# Side-chain swaps in a nanobody against a DUF4288 protein

The target is a DUF4288 domain-containing protein from Actinomycetes.

Target sequence: MSDQVGGWYSVRCIFRWTTWQDTPFEERILLWQAQSLRDAIALAESEAREYAQGNQVDYVGLAQAYALPTANEIGSGVEVFSLLRDSELPPDEYLSSYFDTGRERLGDLDPEDA

Starting nanobody, numbered sequentially along the chain: EVQLQASGGGLVQPGGSLRLSCAASGITYIPSHTSWYRQAPGKQREVVATIFSSGQTLYQDSVEGRFTISRDMAKNTVYLQMNSLKPEDTAVYFCNANVSYGRSKNYWGQGTQVTVSS

Structure prediction before any mutation:
């Protein structure tokens, strides 16, 4: 009898807050325990549609799904995402082109640490 | 079970200030976001401000610069500091928390009345 223990997956879903000025995009990464990547995607998109409907935001789509390298434990140091991207950019230009672009809304930081 | 208790409403003069509180109990997980909504007589309920678990905030245009949403993690409480209040801010204010853990669920507090009149 197969004792298939579900694996862990991280799934990134994208939303747009179209009823707010400047209509920002929101990216949410959730962890799912499931029997397969396809099952994890189904769970994630079901939650995404509930989120969108309950908060009156648009669900744009699924961006990424990733099978975690751990079988049963989520803890400190667990890898939750890995992406290989081909690029000709030098490292500093790569970072500013795909990450810290200046267009990200930042969370509240302690003003005294600014 | 998540329960939200909104408080802090009252009667103030135009230009006055109030601070609303939304205390949460039964929370195992920090909400994905907590929002304040308001509903004036004869009008539809509208979202006023939202604070995300990341600390990011969104404000309705008509309150930006006057209202500040904030969070005290130790008390599981979200606040709405309302300054420079105008008669058009008169409404019942409700807090709402979205908790996403397996499912996305929204919980509502009871309303607290804010009245701005001279």

All structures and effects on binding described here are computed by a model, not measured.

## CDR3 and its neighbours

What happens when the binder's Ser100, in CDR3, is swapped to Ala?

Prediction: The mutant is a poorer predicted binder than the starting design, which remains the current lead. Ser100 hydrogen bonds to the target's Arg28, on a strand, and Glu47, on a helix. Ala lacks the hydroxyl that links them, a likely reason why the model cannot place this mutant with confidence.

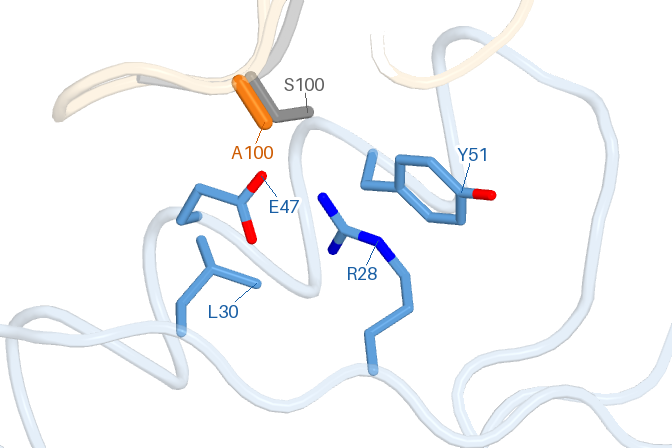
Ser100 to Ala, with the old side chain in gray, the new one in orange, and target Arg28, Leu30, Glu47 and Tyr51 in blue. These views use one predicted model apiece and draw its polar contacts as dashes; the text counts only contacts that most of the models share.

How does Ser104 to Tyr, further along CDR3, fare?

Prediction: This swap is expected to reduce affinity. Ser104 nestles against the target helix at Glu47, Glu50 and Tyr51, and its backbone hydrogen bonds to Glu50. The mutant has no reliable modelled position, but a ring plausibly needs more room than this close approach allows.

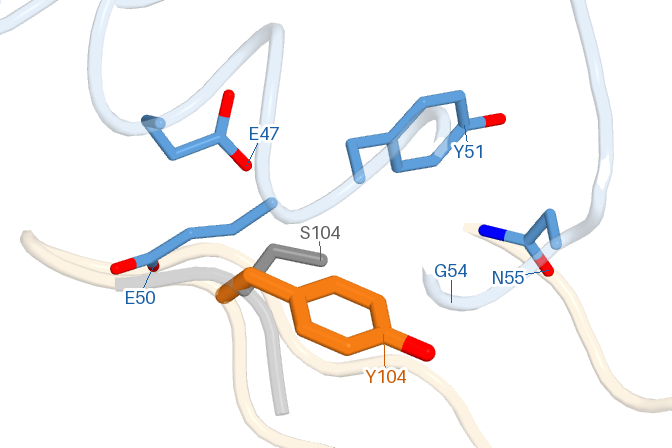
Ser104 to Tyr beside target Glu47, Glu50 and Tyr51.

What does Ser32 to Ile do in CDR1?

Prediction: The modelled interface is about as good as before, and the swap is not kept. Ser32 only grazes target Arg28 and Tyr51, whereas Ile rests against Tyr51. However, the binder's neighbouring His33 loses its hydrogen bond to target Asn55, so gain and loss may cancel.

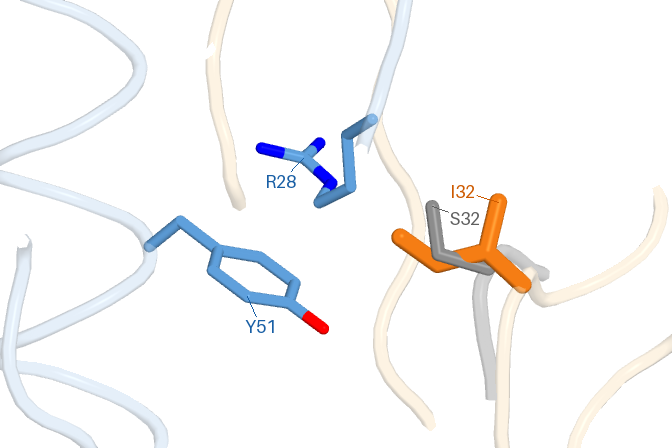
Ser32 to Ile near target Arg28 and Tyr51.

Back in CDR3, what follows from Ser104 to Trp?

Prediction: The mutant is far less likely to bind, by the model. No dependable arrangement emerges to replace the serine's snug fit against target Glu47, Glu50 and Tyr51. Trp is larger than Tyr and fares worse, which suggests that space beside the helix is limited.

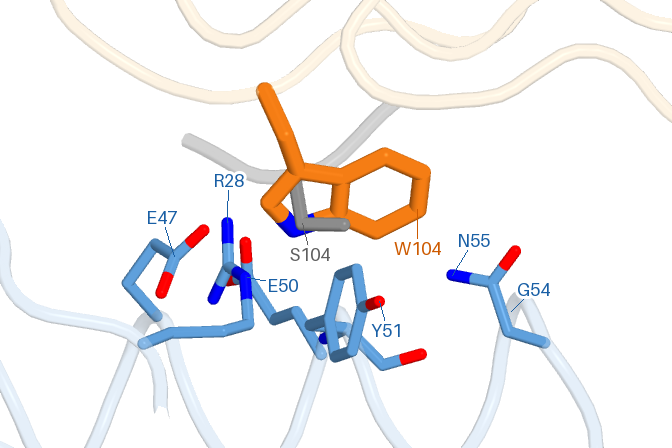
Ser104 to Trp among target Glu47, Glu50, Tyr51, Gly54 and Asn55.

What if Tyr59 to Val in CDR2 is paired with Arg103 to Tyr in CDR3?

Prediction: The pair makes a poorer predicted binder. In the current lead, Tyr59 just brushes target Trp20, while Arg103 lies against target Glu50 and forms a salt bridge with it. Losing that positive charge is the more obvious suspect, but the mutant's placement is uncertain and neither swap is tested alone.

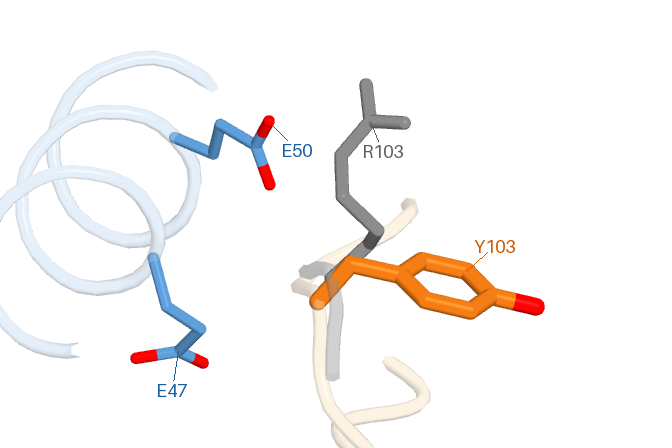
Arg103 to Tyr opposite target Glu47 and Glu50.

How does CDR3 respond to Asn98 to Ser together with Ser100 to Leu?

Prediction: The modelled interface deteriorates sharply. Asn98 normally sits against target Tyr51, and a shorter Ser may not reach it. Leu adds bulk and cannot make the hydrogen bonds of Ser100 to target Arg28 and Glu47. With no trustworthy structure for the mutant, either could contribute.

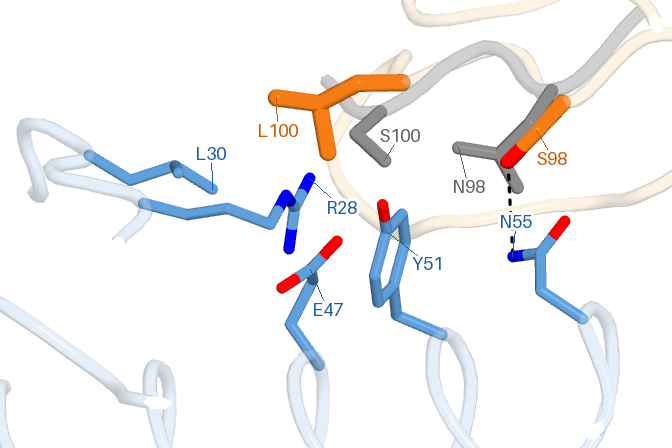
Ser100 to Leu and Asn98 to Ser, with target Arg28, Glu47, Tyr51 and Asn55.

What comes of Phe52 to Tyr in CDR2 plus Arg103 to Gln in CDR3?

Prediction: Together they are expected to reduce affinity greatly. Phe52 contacts target Trp17 and Glu26, where an added hydroxyl may not fit, and neutral Gln cannot keep the salt bridge to target Glu50. The model finds no convincing way to seat this mutant, so both explanations are inferences.

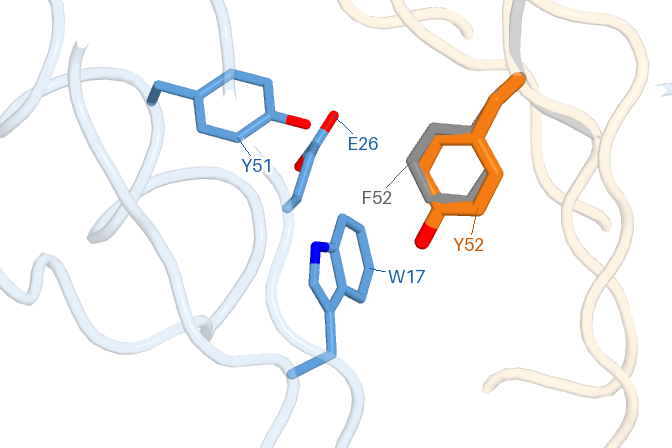
Phe52 to Tyr, overlaid on the current lead's pose, with target Trp17, Glu26 and Tyr51.

What is the effect of Ser100 to His in CDR3?

Prediction: This is a much poorer predicted binder, with no well-defined position on the target. His can form hydrogen bonds, but its ring is probably too large for the serine's place between target Arg28 and Glu47. Polarity alone does not seem to be enough.

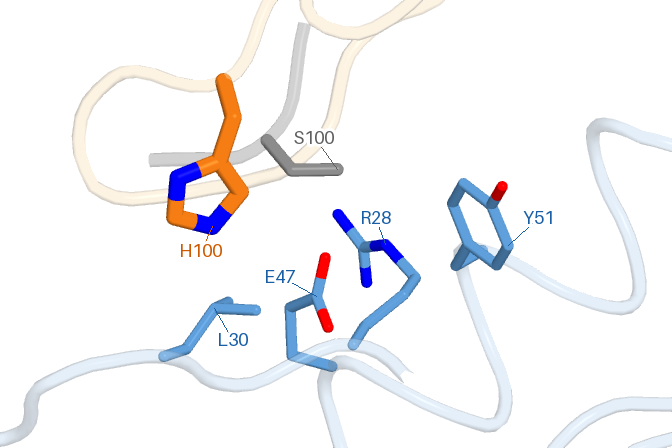
Ser100 to His beside target Arg28, Leu30, Glu47 and Tyr51.

## CDR2, the target loops and the helix

What does Thr50 to Ile do in CDR2?

Prediction: The modelled interface improves, and this mutant becomes the current lead. Thr50 scarcely reaches target Trp20, whereas Ile packs against both Trp17 and Trp20 in that target loop. The binder's framework Gln60 also gains contact with Trp20. A larger, wholly nonpolar side chain probably covers these aromatic rings better.

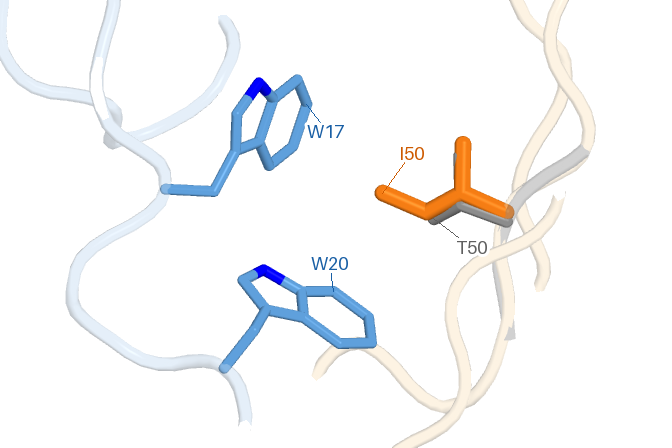
Thr50 to Ile with target Trp17 and Trp20.

How do His33 to Asn in CDR1 and Ser54 to Tyr in CDR2 fare together?

Prediction: They are expected to enhance affinity, and both join Ile50 in the current lead. Asn33 keeps the hydrogen bonds to target Tyr51 and Asn55, though it gives up the histidine's packing on them and on Trp17. Ser54 hardly met target Gly107, but Tyr54 lies against Leu106.

Nearby, binder Gln56 gains hydrogen bonds to target Arg105 and the Leu106 backbone, and also packs against Leu106. Binder Asn106 loses its bond to the backbone of target Gly54. A closer fit along the Arg105 loop may outweigh the losses, though neither swap can be credited alone.

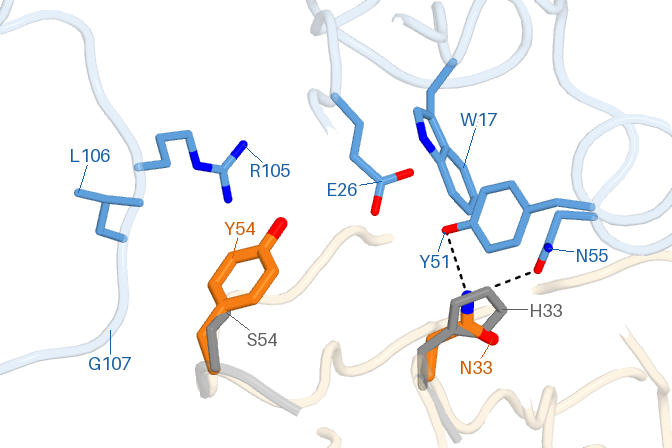
His33 to Asn and Ser54 to Tyr, with target Trp17, Tyr51, Asn55, Arg105 and Leu106.

What happens with Tyr54 to Asn in CDR2, plus Arg103 to Ser and Ser104 to Thr in CDR3?

Prediction: By the model, binding becomes far less likely. Asn54 loses the packing on target Leu106, and binder Gln56 and Thr57 lose hydrogen bonds to target Arg105. Ser103 gives up the salt bridge to target Glu50. Thr104 keeps the backbone bond to Glu50 and contact with Glu50 and Tyr51, but not Glu47. Loosening two patches at once may explain the size of the drop.

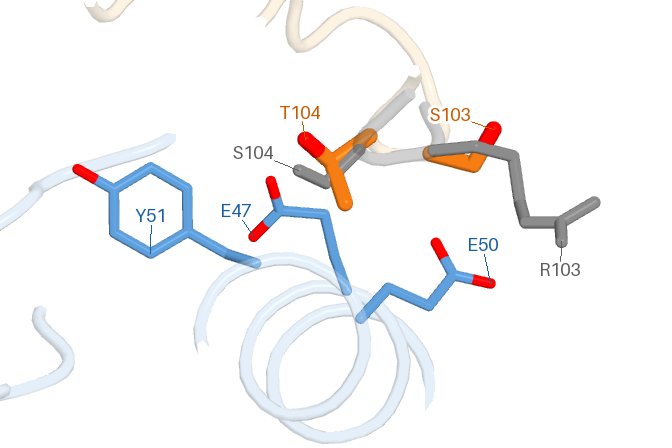
Ser104 to Thr and Arg103 to Ser along target Glu47, Glu50 and Tyr51.

What about Gln56 to Tyr in CDR2, with Asn98 to Ile and Ser100 to Thr in CDR3?

Prediction: Expected affinity is essentially unchanged, so the current lead stays. Tyr56 lies along target Arg105, Leu106 and Gly107 without the glutamine's hydrogen bonds. Ile98 extends contact from target Tyr51 to Gly54 and Asn55. Thr100 still bonds to target Arg28 but only packs against Glu47, which now hydrogen bonds to binder Ser104.

Elsewhere, binder Phe52 and Leu58 lose contact with target Glu26 and Trp17 respectively, and the backbone of binder Thr57 loses its bond to Arg105. The exchanges appear to balance.

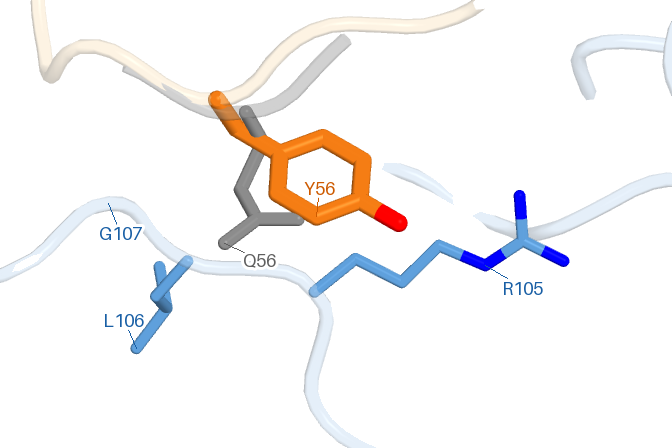
Gln56 to Tyr beside target Arg105, Leu106 and Gly107.

What results from a swap in each CDR: Asn33 to His, Tyr54 to Phe and Asn98 to Phe?

Prediction: The modelled interface deteriorates greatly. His33 bonds to and packs against target Tyr51 but lacks the bond to Asn55. Phe54 still meets target Leu106, and Phe98 still meets Tyr51. Binder Phe52, Gln56 and Gln60 lose their packing on target Glu26, Leu106 and Trp20 respectively. New rings near Tyr51 might shift the binder, but the contacts do not single out a cause.

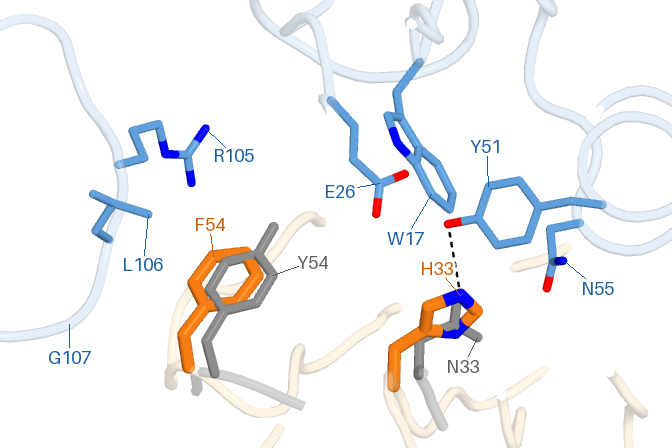
Tyr54 to Phe and Asn33 to His, with target Glu26, Tyr51, Asn55 and Leu106.

How does the design respond to Tyr54 to Gln in CDR2 and Gly102 to Arg in CDR3?

Prediction: The mutant is about as likely to bind, by the model, and is not carried forward. Gln54 leaves target Leu106 and only skims Gly107, Asp108 and Leu109. Arg102, like Gly, makes little contact with target Trp32 and Glu47. Binder Gln56 loses its hydrogen bonds to the Arg105 loop and its packing on Leu106, while binder Leu58 gains contact with Arg105. The contacts do not explain why these losses cost so little.

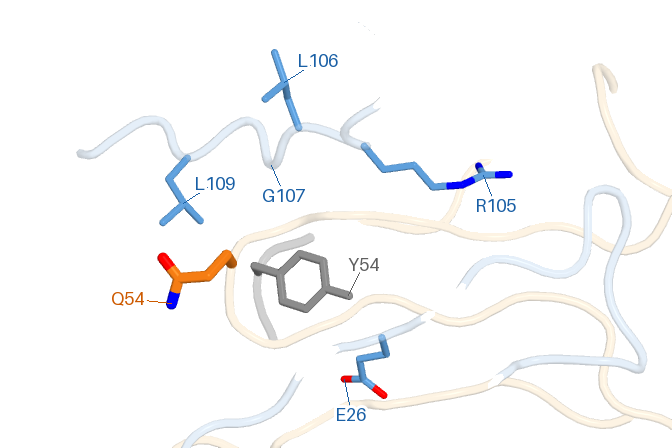
Tyr54 to Gln near target Arg105, Leu106, Gly107 and Leu109.

What do Ile50 to Leu, Tyr54 to Trp and Gln56 to Leu do together in CDR2?

Prediction: The result is a better predicted binder, which becomes the current lead and retains Asn33. Leu50 contacts target Trp17 and Trp20, as Ile did. Trp54 rests on target Gly107 instead of Leu106, and Leu56 lies against Arg105 without the glutamine's hydrogen bonds.

Binder Asn33 loses its bond to target Tyr51, Phe52 its contact with Glu26, and Thr57 its backbone bond to Arg105. Nonpolar surface may suit the exposed glycine backbone and the arginine's hydrocarbon stem, but the contacts alone do not account for the gain, and no swap is isolated.

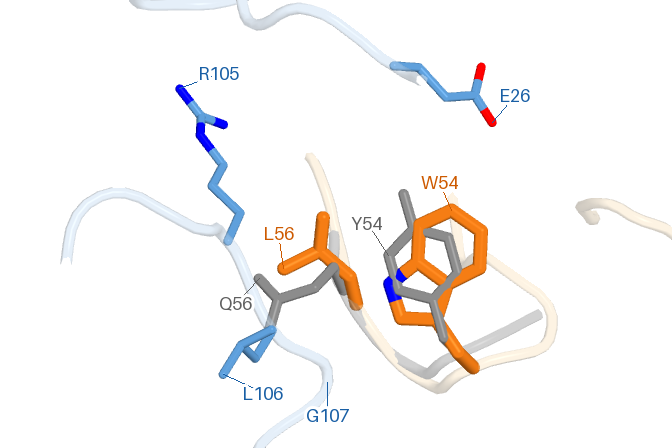
Tyr54 to Trp and Gln56 to Leu beside target Arg105, Leu106 and Gly107.

## Around the target's Trp17 and Arg28

What follows from Phe52 to Glu and Leu56 to Phe in CDR2, with Ser100 to Tyr in CDR3?

Prediction: A large reduction in affinity is expected, and the model cannot settle on a placement. Glu puts a charge where Phe52 met target Trp17, Phe enlarges the side chain that lay against target Arg105, and Tyr puts a ring where Ser100 bonded to target Arg28 and Glu47. That ring recalls the His100 result, although any of these swaps may contribute.

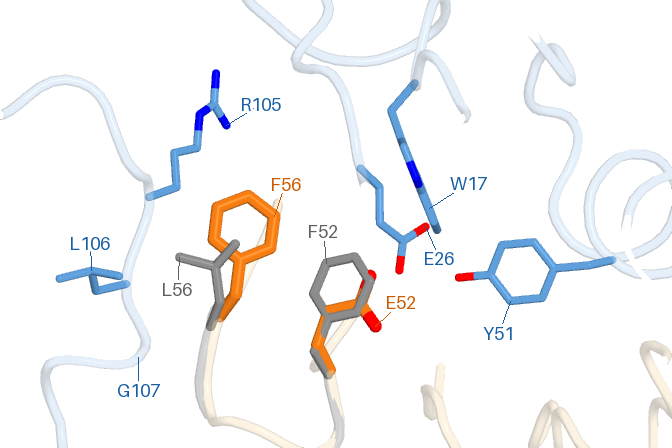
Leu56 to Phe and Phe52 to Glu, overlaid on the current lead's pose, with target Trp17, Glu26 and Arg105.

What happens with Leu50 to Thr, which restores the starting residue at this CDR2 position?

Prediction: The modelled interface deteriorates, so Leu50 stays. Thr reaches target Trp20 but not Trp17, and binder Leu58 also loses Trp17. Binder Asn33 regains its bond to target Tyr51, and binder Asp61 and Asn98 pick up contacts with target Gln21 and Asn55 respectively, without making up the difference. Together with Thr50 to Ile, this supports a nonpolar side chain long enough to meet both tryptophans.

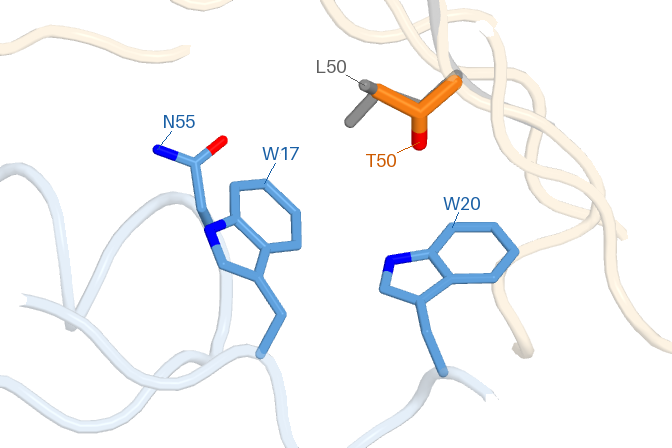
Leu50 to Thr with target Trp17, Trp20 and Asn55.

How does CDR3 take Ser100 to Ile, Gly102 to Tyr and Ser104 to Glu?

Prediction: This mutant is a far poorer predicted binder, and its structure on the target is uncertain. Ile removes the hydroxyl that bonded to target Arg28 and Glu47. Glu104 would bring negative charge close to target Glu47 and Glu50, and replacing Gly102 may restrict the loop's shape. These possible causes cannot be separated.

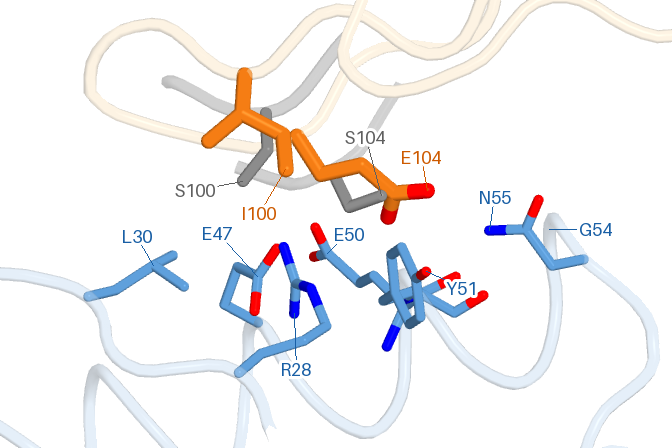
Ser104 to Glu and Ser100 to Ile, with target Arg28, Glu47, Glu50 and Tyr51.

What does Ser100 to Thr do on its own in CDR3?

Prediction: The modelled interface holds level, and the current lead keeps Ser100. Thr preserves the hydrogen bond to target Arg28 and trades the one to Glu47 for packing against Leu30. Binder Asn98 gains a bond to target Asn55. A small side chain with a hydroxyl seems to be what this position needs.

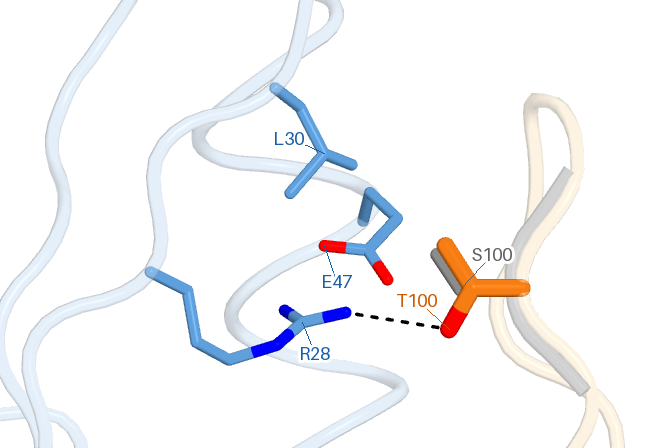
Ser100 to Thr beside target Arg28, Leu30 and Glu47.

## The whole interface

The best design overall carries His33 to Asn, Thr50 to Leu, Ser54 to Trp and Gln56 to Leu. It is a far better predicted binder than the starting nanobody, and its interface is modelled with confidence.

Final sequence: EVQLQASGGGLVQPGGSLRLSCAASGITYIPSNTSWYRQAPGKQREVVALIFSWGLTLYQDSVEGRFTISRDMAKNTVYLQMNSLKPEDTAVYFCNANVSYGRSKNYWGQGTQVTVSS

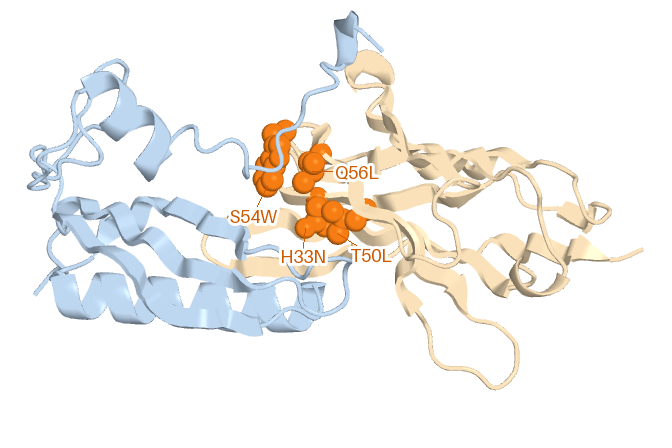
The final complex, with the target in pale blue, the binder in pale orange and the side chains that differ from the start as orange spheres.

Against target Trp17 and Trp20, the predictions favor a nonpolar patch, supplied by binder Val47, Leu50, Phe52 and Leu58. Binder Gln60 adds contact with Trp20 and a hydrogen bond to the backbone of target Thr19. The clearest evidence is at position 50, where Ile and Leu each outperform Thr.

At the target loop from Arg105 to Gly107, the favored combination includes binder Trp54 and Leu56. These were only tested alongside other swaps, as was Asn33, which bonds to target Asn55, so their individual worth is uncertain.

Along the target helix and neighbouring Arg28, the predictions favor keeping the polar contacts of CDR3. That means Ser or Thr at binder position 100, a small Ser at 104, and probably Arg103 for its salt bridge to target Glu50. Binder Asn98 and Asn106 complete this patch against target Tyr51 and Gly54.

The predictions argue against removing the hydroxyl or adding a bulky side chain at binder position 100, and against large rings at 104. More tentatively, since these swaps came in groups, they disfavor an acidic residue at 52 or 104 and the loss of positive charge at 103.